# A nanobody against the helical face of a DUF1904 protein

The nanobody covers a helical surface on its target, a DUF1904 domain-containing protein from Mollicutes. Two stretches of the target chain form this surface, which mixes leucines and aromatic rings with polar and charged side chains. All structures and binding outcomes here are computed predictions, and none comes from an experiment.

Target sequence: MPIIKFSGLEKEQVNQFSKNIQTIAELVKADPKNIFVIWENSEVFVTEPSTKPIYVTVEWMARPDKEQLLADFIVDYFKDYSQKVWVFFTDVNSKLYAHRKKLG

Starting nanobody: EVQLVESGGGLVQPGGSLRLSCAASGFTLSPVNIIGWVRRAPGKGEELVARIFRLIDDTYYADSVKGRFTISADISKNTAYLQMNSLRVEDTAVYYCARLGSLKTISNPNTIWGQGTLVTVSS

Here is the predicted structure of the unmutated complex.
Amino acid sequence: MPIIKFSGLEKEQVNQFSKNIQTIAELVKADPKNIFVIWENSEVFVTEPSTKPIYVTVEWMARPDKEQLLADFIVDYFKDYSQKVWVFFTDVNSKLYAHRKKLG
Amino acid sequence: EVQLVESGGGLVQPGGSLRLSCAASGFTLSPVNIIGWVRRAPGKGEELVARIFRLIDDTYYADSVKGRFTISADISKNTAYLQMNSLRVEDTAVYYCARLGSLKTISNPNTIWGQGTLVTVSS
């Protein structure tokens, strides 16, 4: 259940990325209905702004066996746009609630 | 706008060869894009013939075409290819290039289809 958050991009760039949710789900063996892509409408400031930096945080239940695959997908997707794609993973718990019940 | 345009179809005798081309526009053929060829023969459903997913070096061929067909891509021309050798009458179909929205199914709603090109193999 990865929540993928992008800073340093335009909304449409993130919308186009989100069309890959099914492929990402298959790649990392997750349910596509549990993958969220979030545009954070934030700028990333660095010493070399011509690198077009992208900061990505992934909130995910610990999946160390799949982190490299997801990071590689994200980096490759934006490689023609950005020279600085940073992907960080944050372990989250399974305390997910919806429709008045615990789902996770 | 994302588009795929096929070319190279036609009439060929059994044992012959054809090369199908699929020119992509509106996106770059990059390793994250899954490119496939799907055919629809008369009286049969859709069959995934070949698929390439370069991010993980995954290439798939249907059993019916293994050893005869080769999928490839030329990044500099933004074009994918299907080389079809040793053609048989049963290879007669409309061949579609697709950017697949899934590794497992061709019916994913994010799949982008070309218009199709007819291949006829007549004996």

Residues are numbered sequentially along each chain, not by an antibody scheme. Each variant makes one swap in the best design so far and is compared with it.

## CDR1 and CDR3 around target Thr23 and Glu26

Applied to the starting design, I34Y is predicted to strongly disfavor binding. Binder Ile34, in CDR1, rests against target Thr23, whereas the tyrosine variant cannot be placed reliably on the target. The aromatic ring may need more room than this spot offers.

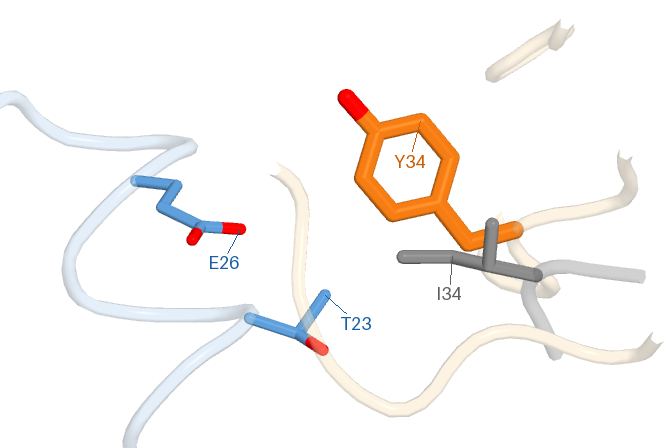
The I34Y swap, with the old side chain in gray, the new one in orange, and target Thr23 and Glu26 in blue. These views use one predicted model apiece and draw its polar contacts as dashes; some don't hold up in repeat predictions, and the text doesn't count them.

If the binder is given S102R, it is expected to bind the target far worse. Its CDR3 Ser102 hydrogen-bonds to target Glu26, and with arginine no dependable binding arrangement emerges. Arginine could in principle pair with glutamate, so its bulk is the more plausible problem.

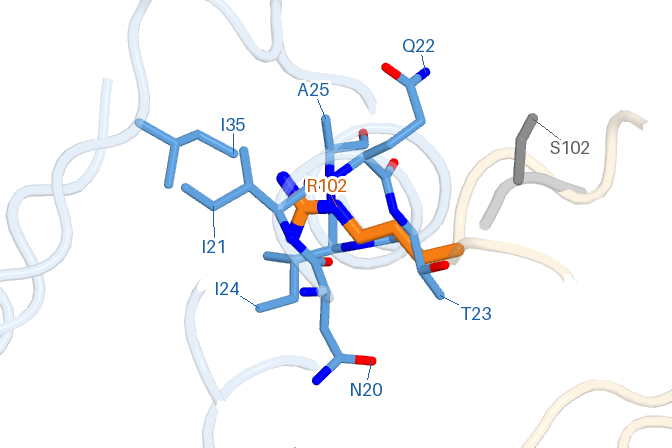
S102R laid onto the earlier design's pose, with target residues including Asn20, Gln22 and Thr23.

The G101L variant's predicted affinity for the target increases. Binder Gly101, in CDR3, only grazes target Gln22 and Thr23. Leucine lies against target Asn20, and its backbone hydrogen-bonds to Thr23. It probably fills space that glycine leaves empty and may also steady the loop. G101L is carried forward.

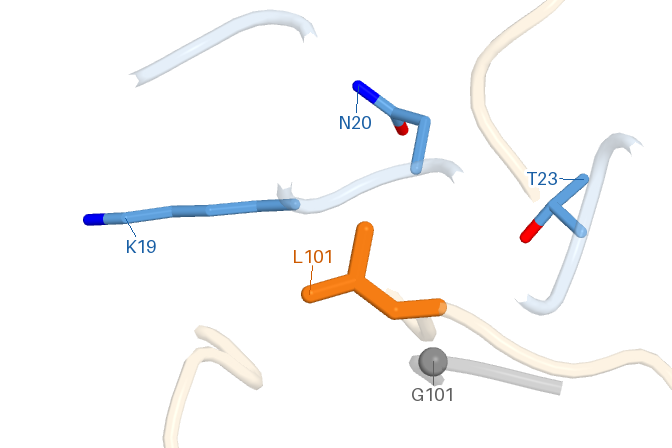
G101L beside target Lys19, Asn20 and Thr23.

Applied to the design that now carries Leu101, S102R again weighs heavily against predicted binding. The serine that bonds to target Glu26 is gone, and the modelled complex becomes unreliable. The neighboring leucine evidently does not make arginine acceptable.

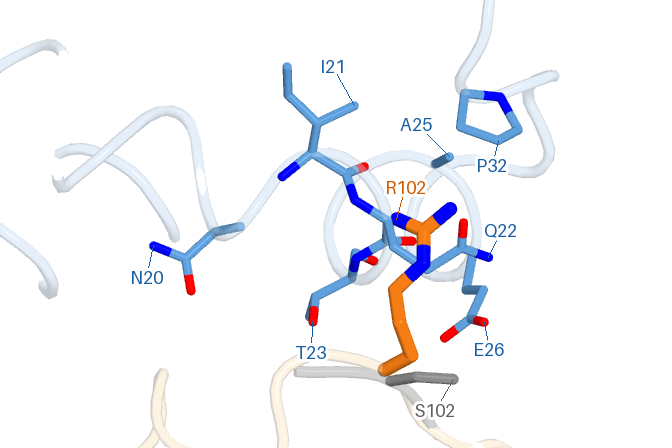
S102R superimposed on the earlier design's pose, with target residues including Gln22, Thr23 and Glu26.

## The hydrophobic patch and the CDR3 contacts

With V32R, the binder is expected to bind far worse. Its CDR1 Val32 nestles against target Phe73, Asp76 and Tyr77, and its backbone hydrogen-bonds to Asp76. The arginine variant has no convincing placement, suggesting that a long, charged side chain suits this largely aromatic site poorly despite the nearby aspartate.

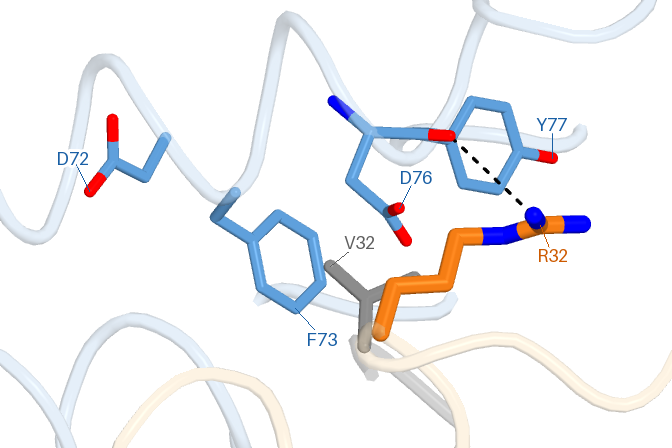
V32R with target Asp72, Phe73, Asp76 and Tyr77.

The L101H variant's computed affinity is about unchanged. Histidine keeps the backbone hydrogen bond to target Thr23. In place of leucine's contact with target Asn20, it leans on Lys19 and hydrogen-bonds to that residue's backbone. The two sets of contacts appear comparable, and Leu101 stays.

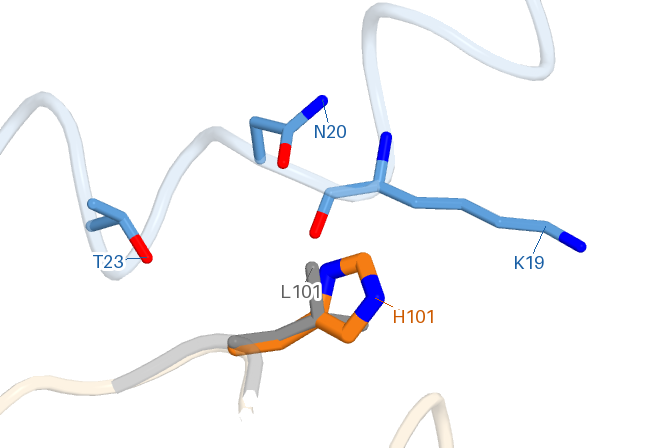
L101H with target Lys19, Asn20 and Thr23.

In the best design so far, I56W strongly disfavors modelled binding. Binder Ile56, in CDR2, makes a hydrophobic contact with target Leu27, while tryptophan leaves the binder's position uncertain. Both side chains are hydrophobic, so size or shape probably accounts for the loss.

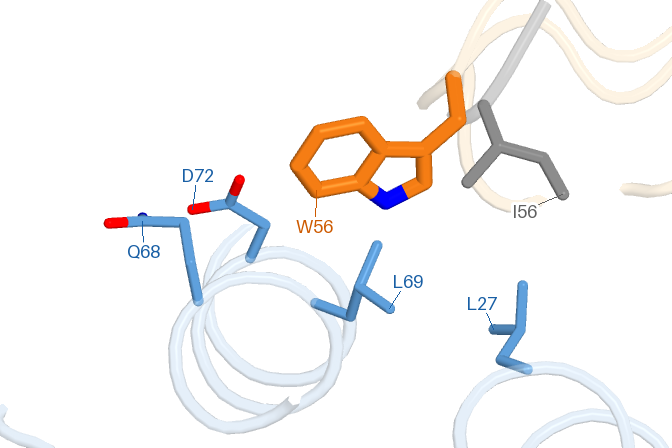
I56W near target Leu27, Gln68, Leu69 and Asp72.

Given L101S, the binder is predicted to bind worse. Serine retains the backbone hydrogen bond to target Thr23 but gives up the packing against Asn20, and binder Leu55 loses a contact with target Asp72. Since leucine and histidine both fare better, position 101 seems to need enough side chain to reach the target helix.

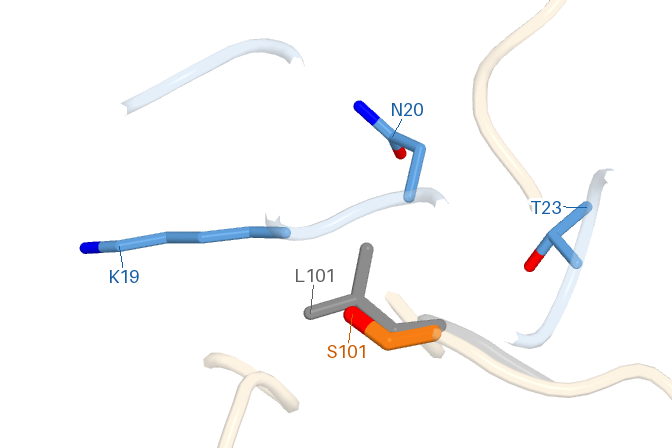
L101S alongside target Lys19, Asn20 and Thr23.

The S102D variant's predicted affinity falls sharply. Binder Ser102 hydrogen-bonds to target Glu26, but no trustworthy complex forms with aspartate. A negative charge in place of the hydroxyl would probably repel the glutamate.

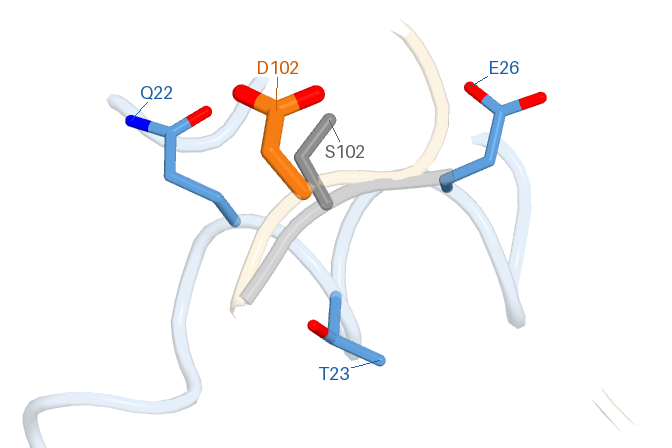
S102D with target Gln22, Thr23 and Glu26.

## Contacts at the target's acidic residues

Applied to the best design so far, S30E is predicted to disfavor binding. Binder Ser30, in CDR1, hydrogen-bonds to target Asp76. Glutamate instead lies against target Lys79 and forms a salt bridge with it, but also comes close to Asp76 and Asp80. Repulsion from those acids, along with the lost hydrogen bond, appears to outweigh the new pairing.

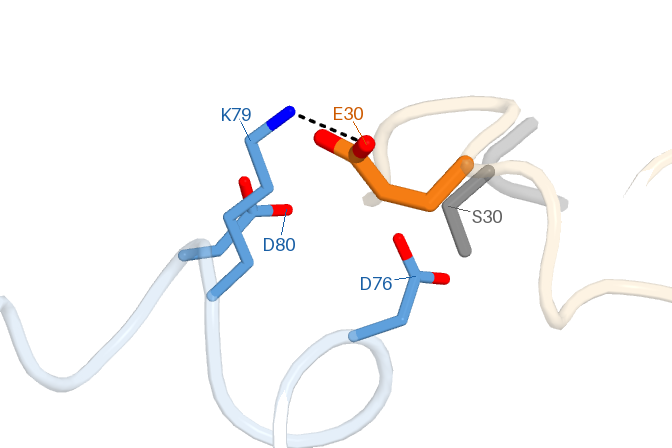
S30E among target Asp76, Lys79 and Asp80.

If the binder is given L55V, it is expected to bind far worse. Its CDR2 Leu55 sits against target Asp72 and Phe73, and the valine variant cannot be positioned with confidence. Valine is shorter and branches closer to the backbone, so it may fail to reach that surface.

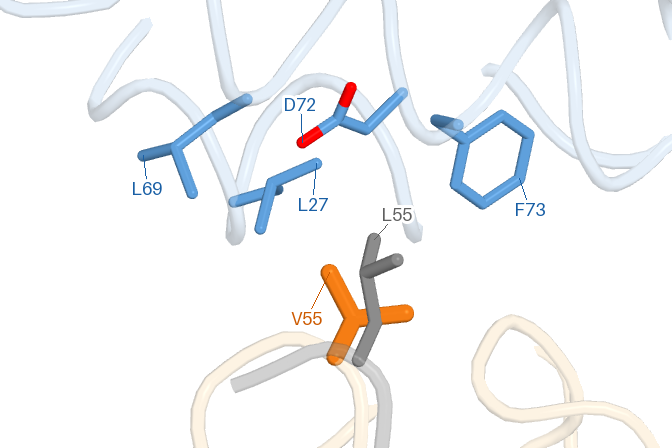
L55V with target Leu27, Leu69, Asp72 and Phe73.

The S102A variant's modelled affinity decreases. Alanine touches target Gln22 but cannot make serine's hydrogen bond to Glu26. Elsewhere, binder Asn108 gains a hydrogen bond to target Gln22, and binder Leu55 loses contact with target Asp72. The loss is milder than with arginine or aspartate, yet it suggests that the hydroxyl matters as well as small size.

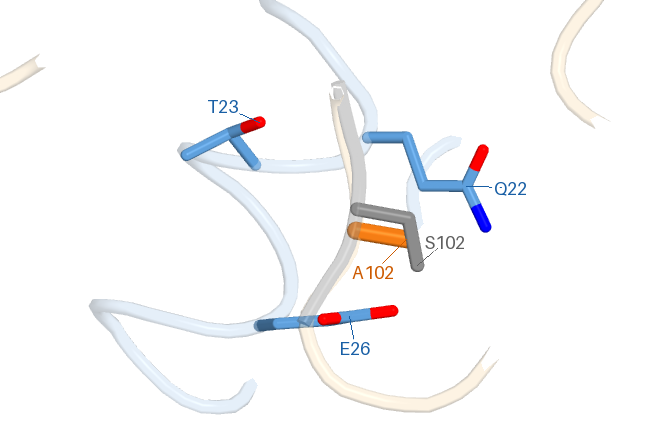
S102A beside target Gln22, Thr23 and Glu26.

Introduced into the best design so far, P31S favors predicted binding. Binder Pro31, in CDR1, rests on target Asp76, whereas serine hydrogen-bonds to it. Binder Val32 loses its backbone hydrogen bond to the same aspartate, but a hydroxyl partner for the carboxylate seems worth that trade. P31S is carried forward with G101L.

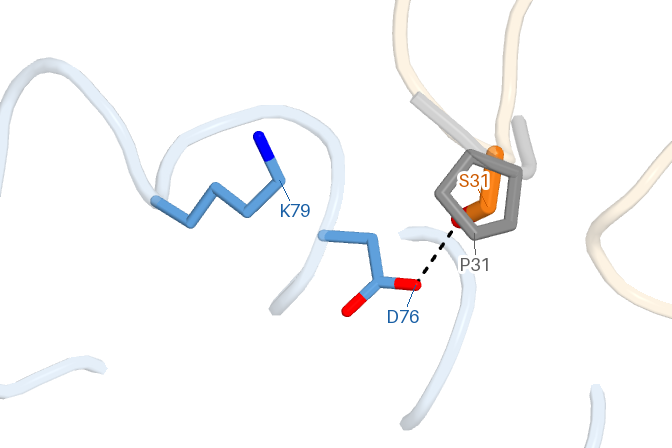
P31S with target Asp76 and Lys79.

## The middle of the interface and its polar border

With F53L, the binder is predicted to bind about as well as before. Its CDR2 Phe53 contacts target Thr23 and Phe73, while leucine settles against Leu27 instead. One hydrophobic contact apparently makes up for the others, so the ring does not look essential. Phe53 stays.

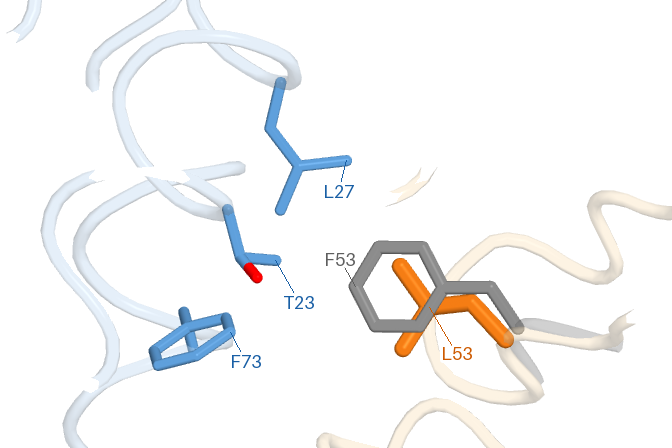
F53L near target Thr23, Leu27 and Phe73.

The I34P variant's computed affinity increases. Proline lies against target Thr23 just as isoleucine does, and the contact changes appear elsewhere. Binder Asn33 gains a hydrogen bond to target Asn20. In CDR3, the Ser102 backbone now hydrogen-bonds to target Thr23 and Leu103 presses against it, while binder Phe53 loses contact with target Phe73. The compact, rigid proline may let the surrounding loops seat more closely. I34P joins the retained swaps.

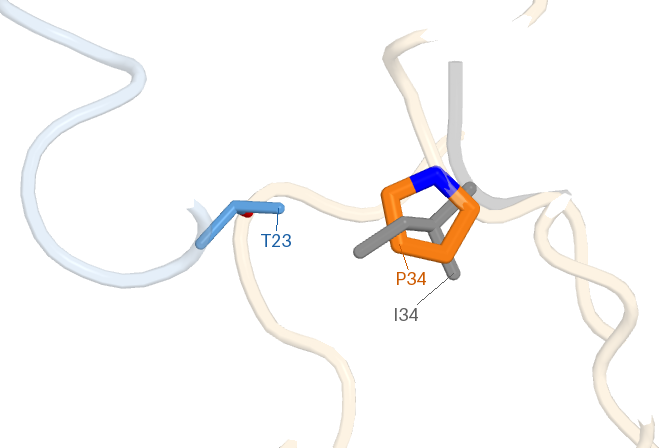
I34P next to target Thr23.

Applied to this design, V32T is predicted to be binding-neutral. Threonine touches target Phe73, Asp76 and Tyr77 as valine does, and binder Phe53 regains its contact with Phe73. The two side chains have nearly the same branched shape, which may matter more here than the added hydroxyl. Val32 stays.

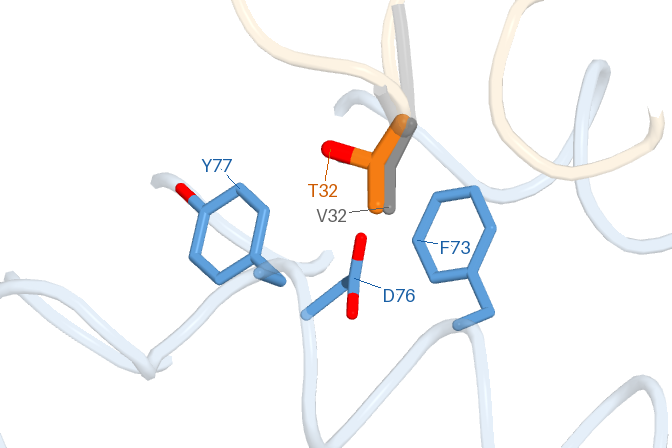
V32T with target Phe73, Asp76 and Tyr77.

If the binder is given S102K, it is expected to bind far worse. Its Ser102 hydrogen-bonds to target Glu26 and, through the backbone, to Thr23, whereas lysine only brushes Gln22 and Glu26. Binder Asn33 also loses its bond to target Asn20, and binder Leu103 its contact with Thr23. New contacts do not compensate: binder Phe53 and Leu55 reach target Leu27, and the backbones of binder Leu101 and target Thr23 form a hydrogen bond. As with arginine, a complementary charge seems of little use on so long a side chain.

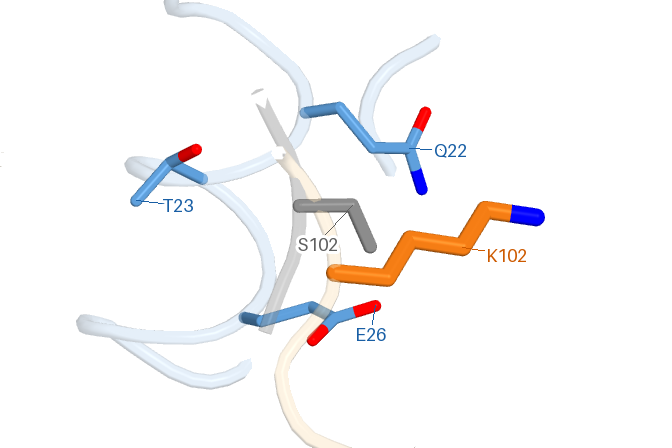
S102K near target Gln22, Thr23 and Glu26.

The N33H variant's predicted affinity is roughly maintained. Binder Asn33, in CDR1, hydrogen-bonds to target Asn20, and histidine does the same, which probably explains the similar outcome. Asn33 stays.

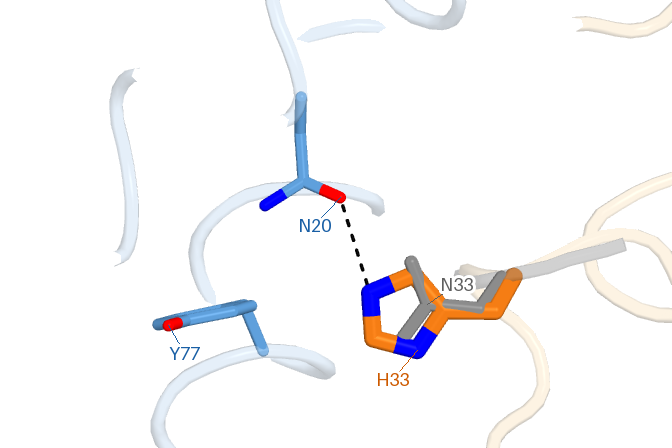
N33H with target Asn20 and Tyr77.

## The whole interface

The best design overall carries P31S, I34P and G101L. It is predicted to bind far better than the starting nanobody, and its interface is modelled with confidence.

Final nanobody: EVQLVESGGGLVQPGGSLRLSCAASGFTLSSVNPIGWVRRAPGKGEELVARIFRLIDDTYYADSVKGRFTISADISKNTAYLQMNSLRVEDTAVYYCARLLSLKTISNPNTIWGQGTLVTVSS

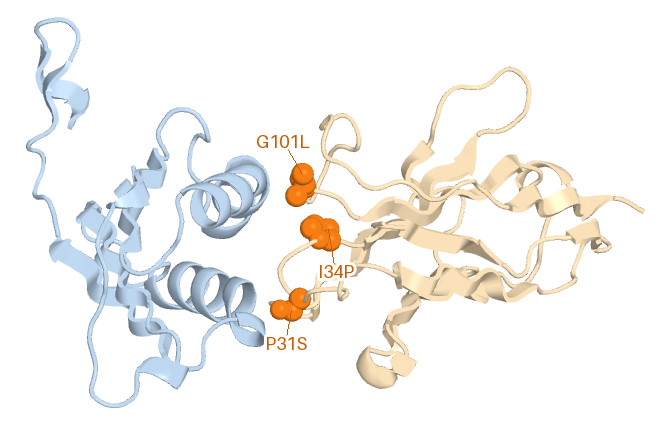
The final complex, with the target in pale blue, the binder in pale orange, and the side chains that differ from the start as orange spheres.

Along the target helix that bears Lys19, Asn20, Thr23 and Glu26, the predictions favor a close fit secured by hydrogen bonds. Binder position 34 does best with proline against target Thr23. Position 101 wants a substantial side chain, either histidine or leucine, which rests on target Lys19 in the final design. Position 102 prefers serine, small and able to bond to target Glu26, over every alternative tried. Position 33 accepts asparagine or histidine as a partner for target Asn20. Binder Leu103 and Asn110 also contact this helix, but no swap tests them.

Across target Leu27, Phe73 and Tyr77, the predictions favor well-fitted, mostly hydrophobic side chains: valine or threonine at binder position 32, phenylalanine or leucine at 53, leucine at 55 and isoleucine at 56. Beside target Asp76, they favor neutral serines at binder positions 30 and 31.

They argue against large aromatic rings at binder positions 34 and 56, and against shortening the side chain at 55 or 101. They also discourage adding charge merely because an opposite charge lies nearby: every charged swap tried, at positions 30, 32 and 102, lowers predicted binding.